The target is a colicin D immunity protein domain-containing protein from Sporomusaceae.

Target sequence: MTAAAEKLKAICLDFLNQKIDLFDYLEAFAETYAEVEDALNDEEYEVFDQISEDNGMAIFADAEYDADFALSEEELREQVAQHLAALG

Starting nanobody, numbered sequentially along the chain: QVQLVESGGGLVQAGGSLRLSCAASGFTDTIFLMAWYRQAPGKEREWVAAIDVLYGLTKYADSVKGRFTISRDNAKNTVYLQMNSLKPEDTAVYYCYVKSRGEYWGQGTQVTVSA

The predicted pose of the binder on its target:
């Protein structure tokens, strides 16, 4: 894994292990992803781009009623874990 | 401290357009979401459109899809609602909403669409 991917994975693992709350996770991931995304290889980019989309859908969960496009915090954890496993 | 300043409401004929603005200031925490809600007389407040500030996703209520567009100016923490093809059913007080670690509401701006 590239150093960029290791940074992003560490943030995701802290969220999955409940070491940081949802809001700290969403903020840390977005800030780091904007900083390092150009350094990801193609496989890493595909995985973390999907996680970025899932994070956006979780932001809507508290304010919106469109269940087709919103993820609960629990659903977000499931999706993040799935995507990280695809990275290998 | 925290301020949400709405503008752009008014009276317009059906088929017309309006652009609402909401300028957010005084926030010390990250803004995660900016949205527009509306409330017509005798009805419950309803969600209209929202934009996620960190990841850039937008969502719209079915009743406004294709007619309304939400956007924001990152440099100014300002959210816009471009409302096209307005109908009398769009008549309501429109409220700016901001989600940070807390929730914040504007005072509302009246939009009236005449037949």
């Amino acid at each position: 894994m590239t150093a960029a991917a290791e940074k992003l994975k560490a943030i995701c693992l802290d969220f999955l292990n409940q070491k940081i709350d949802l809001f700290d996770y969403l903020e840390a991931f977005a800030e780091t992803y904007a900083e390092v995304e150009d350094a990801l290889n193609d496989e890493e980019y595909e995985v973390f781009d999907q996680i970025s989309e899932d994070n956006g859908m979780a932001i809507f969960a508290d304010a919106e009623y469109d269940a087709d496009f919103a993820l609960s915090e629990e659903e977000l954890r499931e999706q993040v874990a799935q995507h990280l496993a695809a990275l290998g | 401290q925290v301020q949400l300043v709405e503008s752009g409401g008014g009276l317009v004929q059906a088929g017309g357009s309006l652009r609402l603005s909401c300028a957010a200031s005084g926030f010390t925490d990250t803004i995660f979401l900016m949205a527009w809600y509306r409330q017509a007389p005798g009805k419950e407040r309803e969600w209209v459109a929202a934009i996620d500030v960190l990841y850039g996703l937008t969502k719209y209520a079915d009743s406004v899809k294709g007619r309304f567009t939400i956007s924001r100016d990152n440099a100014k923490n300002t959210v816009y609602l471009q409302m096209n093809s307005l109908k009398p059913e769009d008549t309501a007080v429109y409220y700016c909403y901001v989600k940070s670690r807390g929730e914040y509401w504007g005072q509302g701006t009246q939009v009236t669409v005449s037949a």

All structures and binding outcomes here are predicted by computation rather than measured.

Within the binder, the K99N mutation is predicted to leave affinity about the same. In CDR3, K99 forms a salt bridge with target D62, whereas the shorter, neutral asparagine only grazes target F23. The bridge thus appears dispensable. The starting design remains the parent, the best design so far, on which the next variant is built.

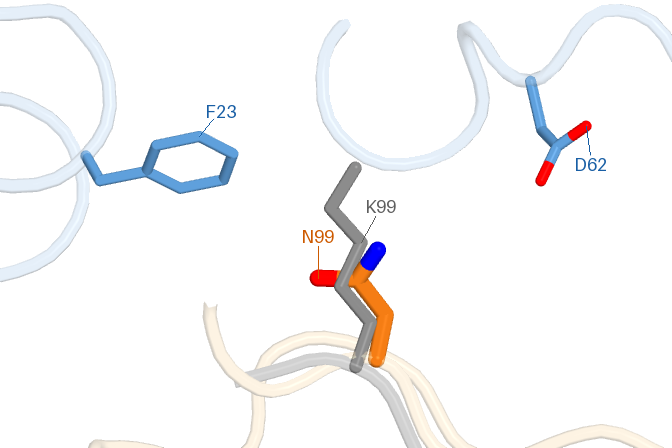
K99N near target F23 and D62, with the old side chain in gray, the new one in orange and target residues in blue. The close-ups each come from a single predicted structure, whose polar contacts are dashed; a bond that most other predictions lack is treated as absent in the text.

The predicted verdict on L33E + L57P is no real change, and the parent stays. In CDR1, glutamate rests against target I59 and F60 as leucine did. In CDR2, proline gives up leucine's packing on target G56, M57 and F60, retaining only a light touch on F60. Binder F32 and R101 gain contacts, which may compensate.

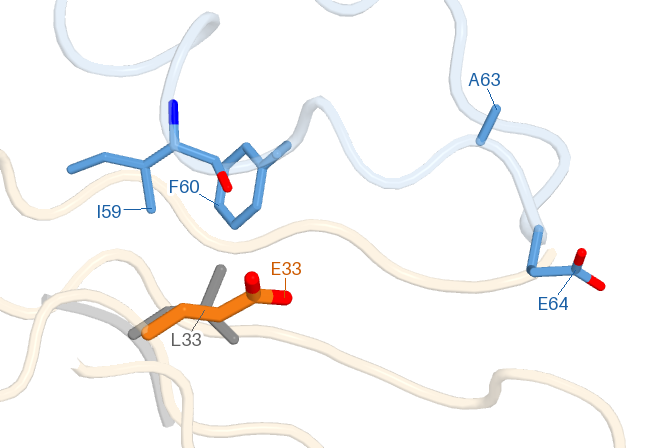
L33E beside target I59, F60, A63 and E64.

K59G + S100T is likely an improvement in binding, and becomes the parent. Glycine in CDR2 loses most of lysine's packing on target F60 and F69. Threonine in CDR3, like serine, only brushes target F23, although neighboring binder R101 now packs on that ring. These contacts do not clearly explain the gain, and neither mutation can be credited alone.

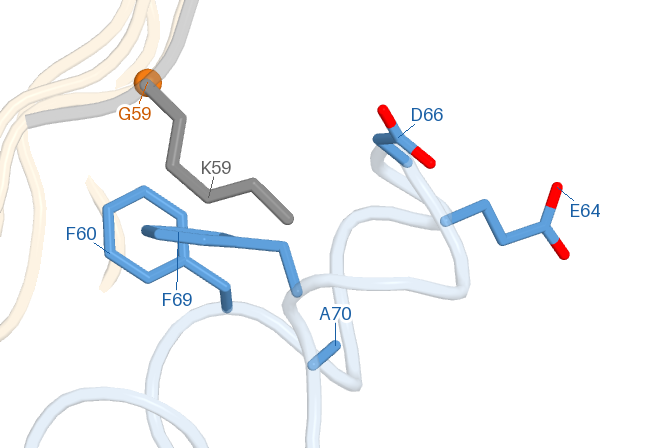
K59G with target F60, E64, D66 and F69.

Next to this parent, the R101E variant is predicted to bind less well. The CDR3 arginine forms salt bridges with target D21 and D24. Glutamate keeps the packing on target F23 but loses both bridges, and a negative charge is probably unwelcome beside two aspartates. Binder E103 also ends up near the like-charged target D62.

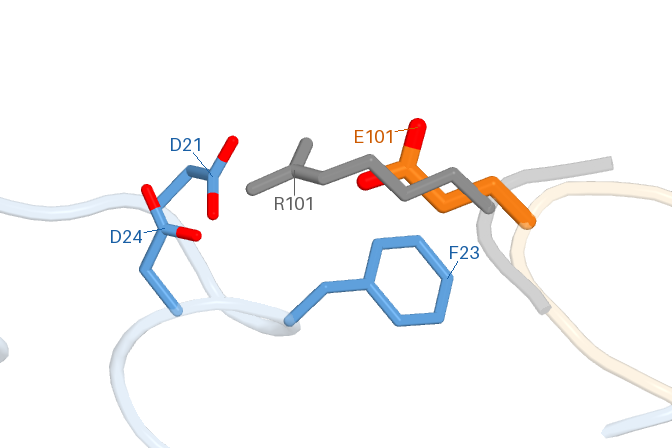
R101E with target D21, F23 and D24.

The computed effect of D29S on binding is neutral. Neither side chain at this CDR1 position makes a lasting contact with the target, so there is little to gain or lose, and the parent keeps D29.

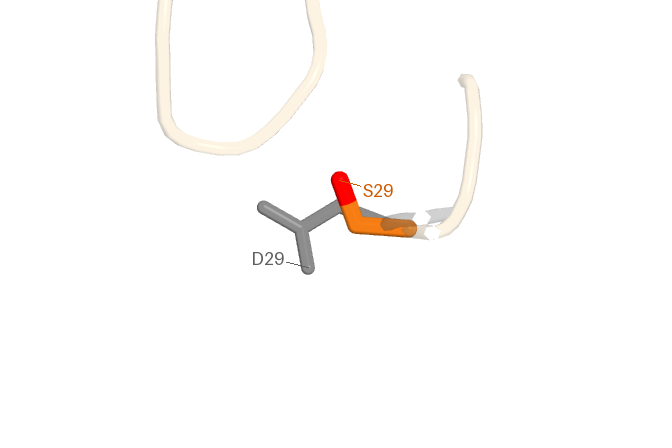
D29S, with no target residue close enough to be drawn.

When Y55Q is put into the binder, predicted affinity falls sharply. This CDR2 tyrosine lies among the target's helical residues L26, F29, A30, S52, N55, G56 and I59, and hydrogen-bonds to N55 and the backbone of L26 and A30. Glutamine offers only a hydrogen bond to target S52, and binder L54 loses its hold on target L26. The site seems to need tyrosine's combination of a flat ring for packing and a hydroxyl at its tip.

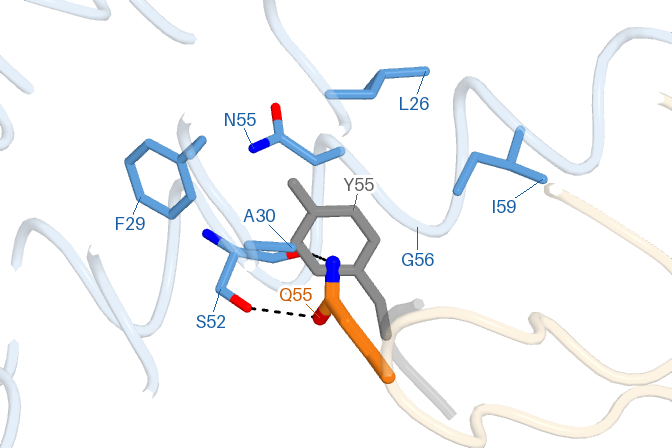
Y55Q among target L26, F29, A30, S52, N55, G56 and I59.

Within the binder, R101K decreases predicted affinity. Lysine preserves the charge, the packing on target F23 and the salt bridge to D24, but the bridge to D21 is lost. Positive charge alone therefore seems insufficient: arginine's broad guanidinium group can engage both aspartates, while lysine's compact amino group reaches just one here.

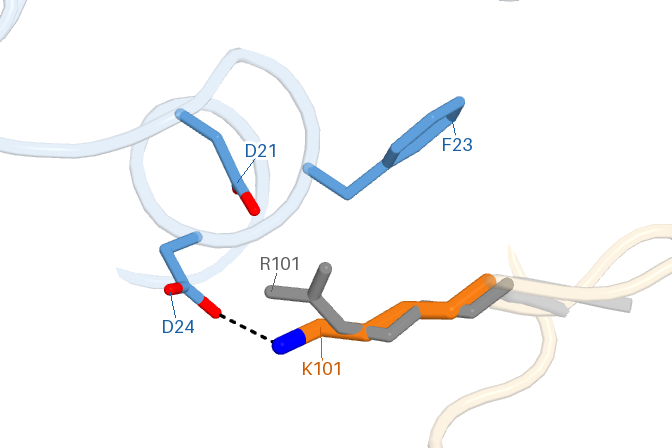
R101K beside target D21, F23 and D24.

For T30A, the modelled verdict is that binding holds steady. The CDR1 threonine packs against target E27 and hydrogen-bonds to it, while alanine makes only glancing contact. That bond may be worth little, or a new contact between binder L54 and target I59 may offset its loss. The parent retains T30.

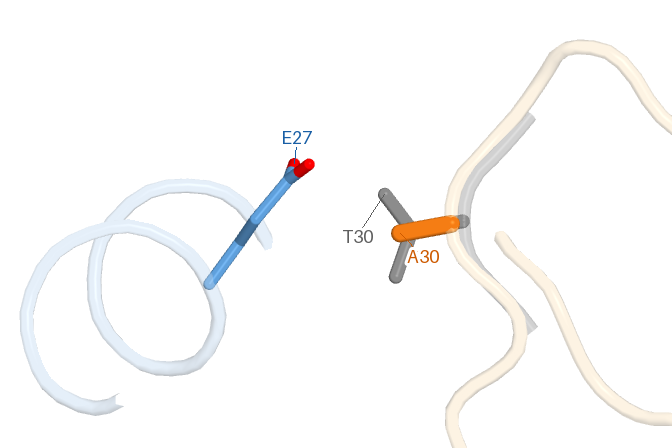
T30A next to target E27.

F32D + D52Q is likely a large setback for binding. Aspartate in CDR1 still contacts target F23 and adds I59, but it puts a charge where an aromatic ring met a nonpolar surface. Glutamine in CDR2 keeps the contacts with target I59 and F60 and adds G56, while binder L54 leaves target L26. The mismatch at binder position 32 is a plausible cause, though the two mutations cannot be separated.

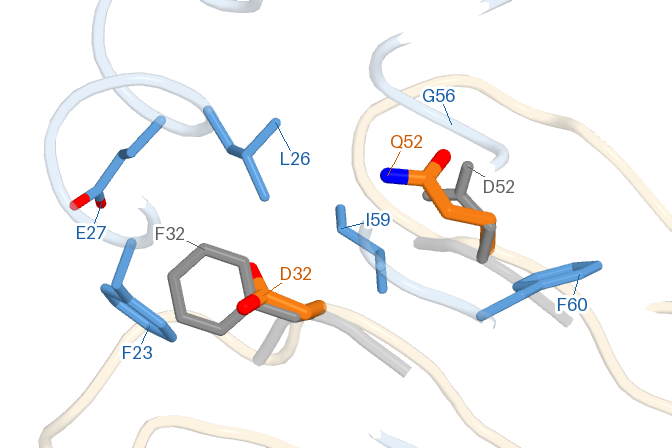
F32D + D52Q with target F23, L26, E27, G56, I59 and F60.

Compared with the parent, the Y55D + T58P variant is expected to bind far more weakly. Aspartate merely skims target S52, E53 and G56, replacing none of tyrosine's hydrogen bonds. CDR2 position 58 has little contact with either side chain, but binder L57 loses its packing on target G56 and M57. Losing tyrosine probably dominates, although proline may also disturb the loop.

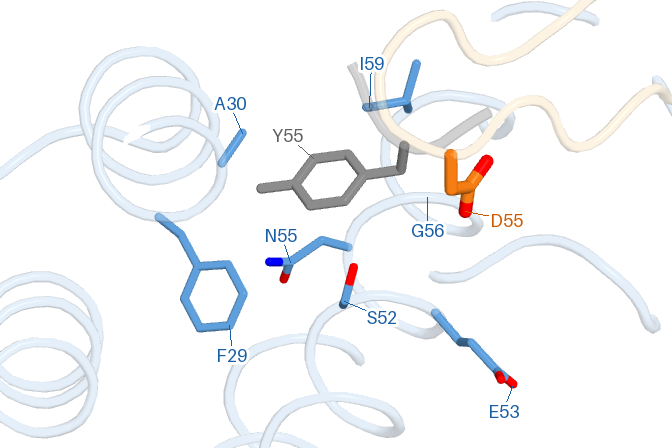
Y55D among target F29, A30, S52, E53, N55, G56 and I59.

The predicted effect of F32L + Y55W is strongly negative. Leucine still packs on target F23. Tryptophan, however, lies against target S52 and E53 and hydrogen-bonds to the S52 backbone, abandoning tyrosine's contacts around L26 and A30. An aromatic ring alone does not seem to suffice, perhaps because the larger indole fits poorly, though F32L may share the cost.

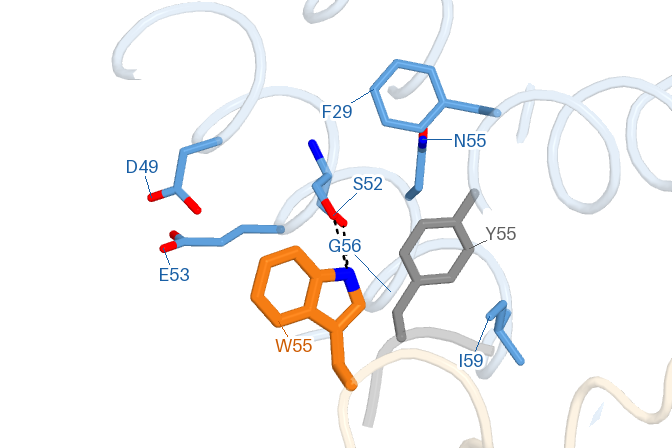
Y55W with target F29, S52, E53, N55, G56 and I59.

With Y55N + T100D in the binder, computed affinity drops steeply. Asparagine hydrogen-bonds to target S52 and its backbone but reproduces none of the ring's packing. Aspartate at position 100 only grazes target F23, as threonine did. As with glutamine, polar bonds to target S52 appear to be a poor substitute for tyrosine, though the added charge may also matter.

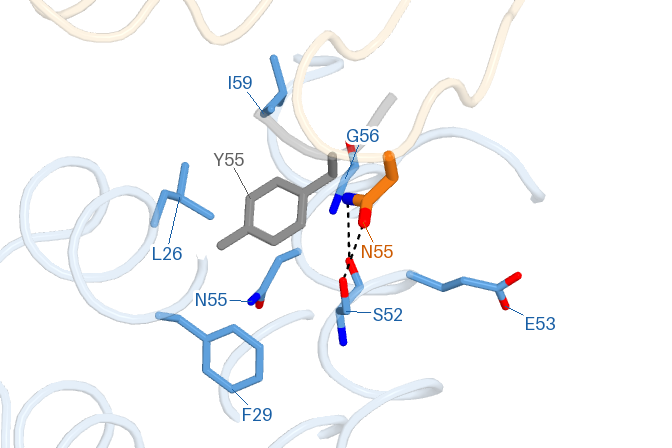
Y55N among target L26, F29, S52, E53, N55, G56 and I59.

Within the binder, D52E + Y55P lowers predicted affinity. Glutamate keeps the contact with target F60 and trades I59 for G56, while proline hardly reaches target S52. The decline is milder than with the other tyrosine replacements. Binder F32 gains packing on target L26, E27 and I59, but similar gains accompany larger losses above, so the difference remains unexplained.

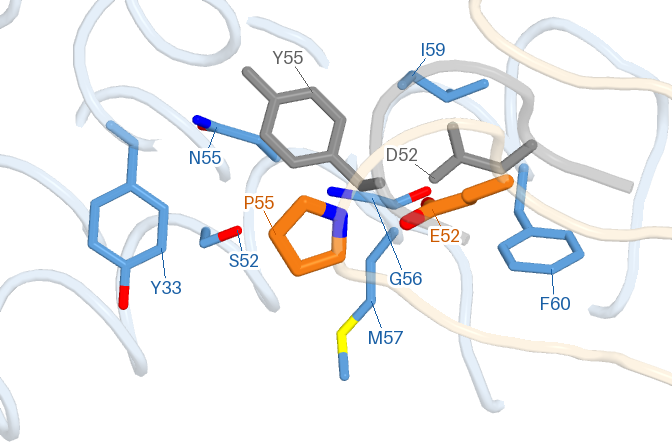
D52E + Y55P with target S52, N55, G56, M57, I59 and F60.

The predicted verdict on F32R + R101Y is much weaker binding. Arginine at position 32 still lies against target F23, but tyrosine at 101 only brushes target D24, losing both salt bridges and the F23 packing. Binder T30 also loses its hydrogen bond to target E27. An arginine at 32 apparently cannot stand in for R101, although each mutation's share of the loss is unknown.

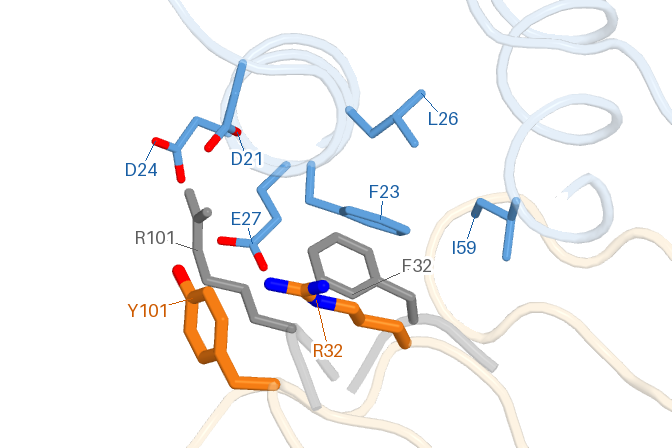
F32R + R101Y with target D21, F23, D24, L26, E27 and I59.

K99R is likely an improvement in affinity, and this variant becomes the parent. Lysine packs on target F23 and bridges to D62, whereas arginine only lightly touches F23 and I59, again suggesting that the bridge is dispensable. Elsewhere, binder F32 gains target I59 and binder D52 gains target G56, while binder Y55 loses I59. The benefit may be indirect, since arginine's own contacts do not account for it.

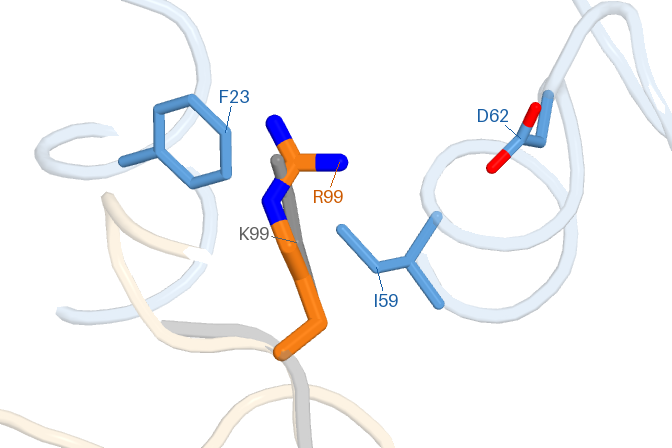
K99R near target F23, I59 and D62.

Next to the new parent, the L57P + G59L variant is predicted to bind better, and it takes over as parent. Proline this time preserves the packing on target G56, M57 and F60. Leucine at 59 packs on target F60, A67 and F69, where glycine made little contact. Covering this hydrophobic patch is a plausible source of the gain, but proline may contribute by stiffening CDR2, and neither mutation is tested alone.

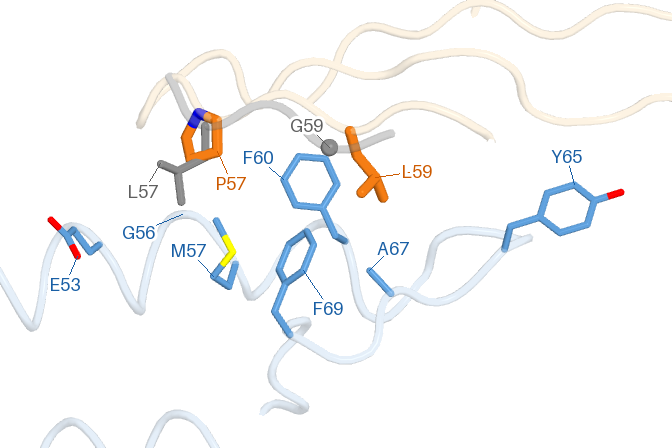
L57P + G59L with target G56, M57, F60, Y65, A67 and F69.

The modelled effect of T58N + R99W on binding is strongly negative. Asparagine loses threonine's faint contact with target F60, while tryptophan packs on target F23 more than arginine did. Yet binder L33, L54 and P57 lose their packing on target I59, L26 and M57, respectively. The bulky ring may shift the binder, or the change at 58 may unsettle CDR2.

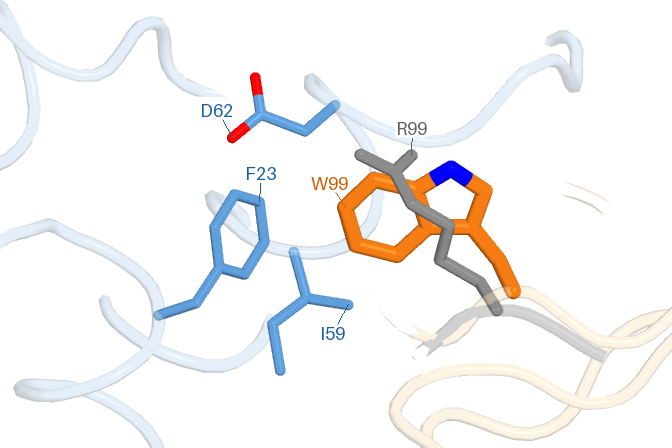
R99W near target F23, I59 and D62.

The best design overall carries L57P + K59L + K99R + S100T and is predicted to bind far better than the starting nanobody, with a confidently modelled interface.

Final sequence: QVQLVESGGGLVQAGGSLRLSCAASGFTDTIFLMAWYRQAPGKEREWVAAIDVLYGPTLYADSVKGRFTISRDNAKNTVYLQMNSLKPEDTAVYYCYVRTRGEYWGQGTQVTVSA

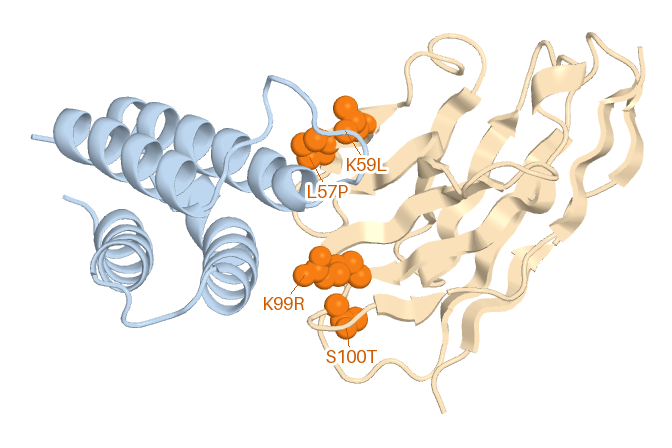
The final complex, with the target in pale blue, the binder in pale orange and side chains that differ from the start as orange spheres.

Against this target, the predictions favor two anchors. Binder position 55 calls for tyrosine, which packs between the target's helices and hydrogen-bonds to target N55 and the backbone of L26 and A30. Position 101 calls for arginine, which bridges target D21 and D24 and rests on F23. Every variant that replaces either anchor has lower predicted affinity, even with substitutes as similar as tryptophan and lysine.

Around these anchors, the predictions favor largely nonpolar packing: binder F32 on target F23 and I59, binder L54 on target L26 and A30, and binder P57 and L59 on the patch around target F60. Arginine is the preferred residue tried at position 99, with no need for a salt bridge to target D62. Binder positions 29 and 30 tolerate small substitutes. Beyond protecting the anchors, the predictions argue for caution with charge at 32, tryptophan at 99 and changes at 52 or 58, although these appear only in paired mutations.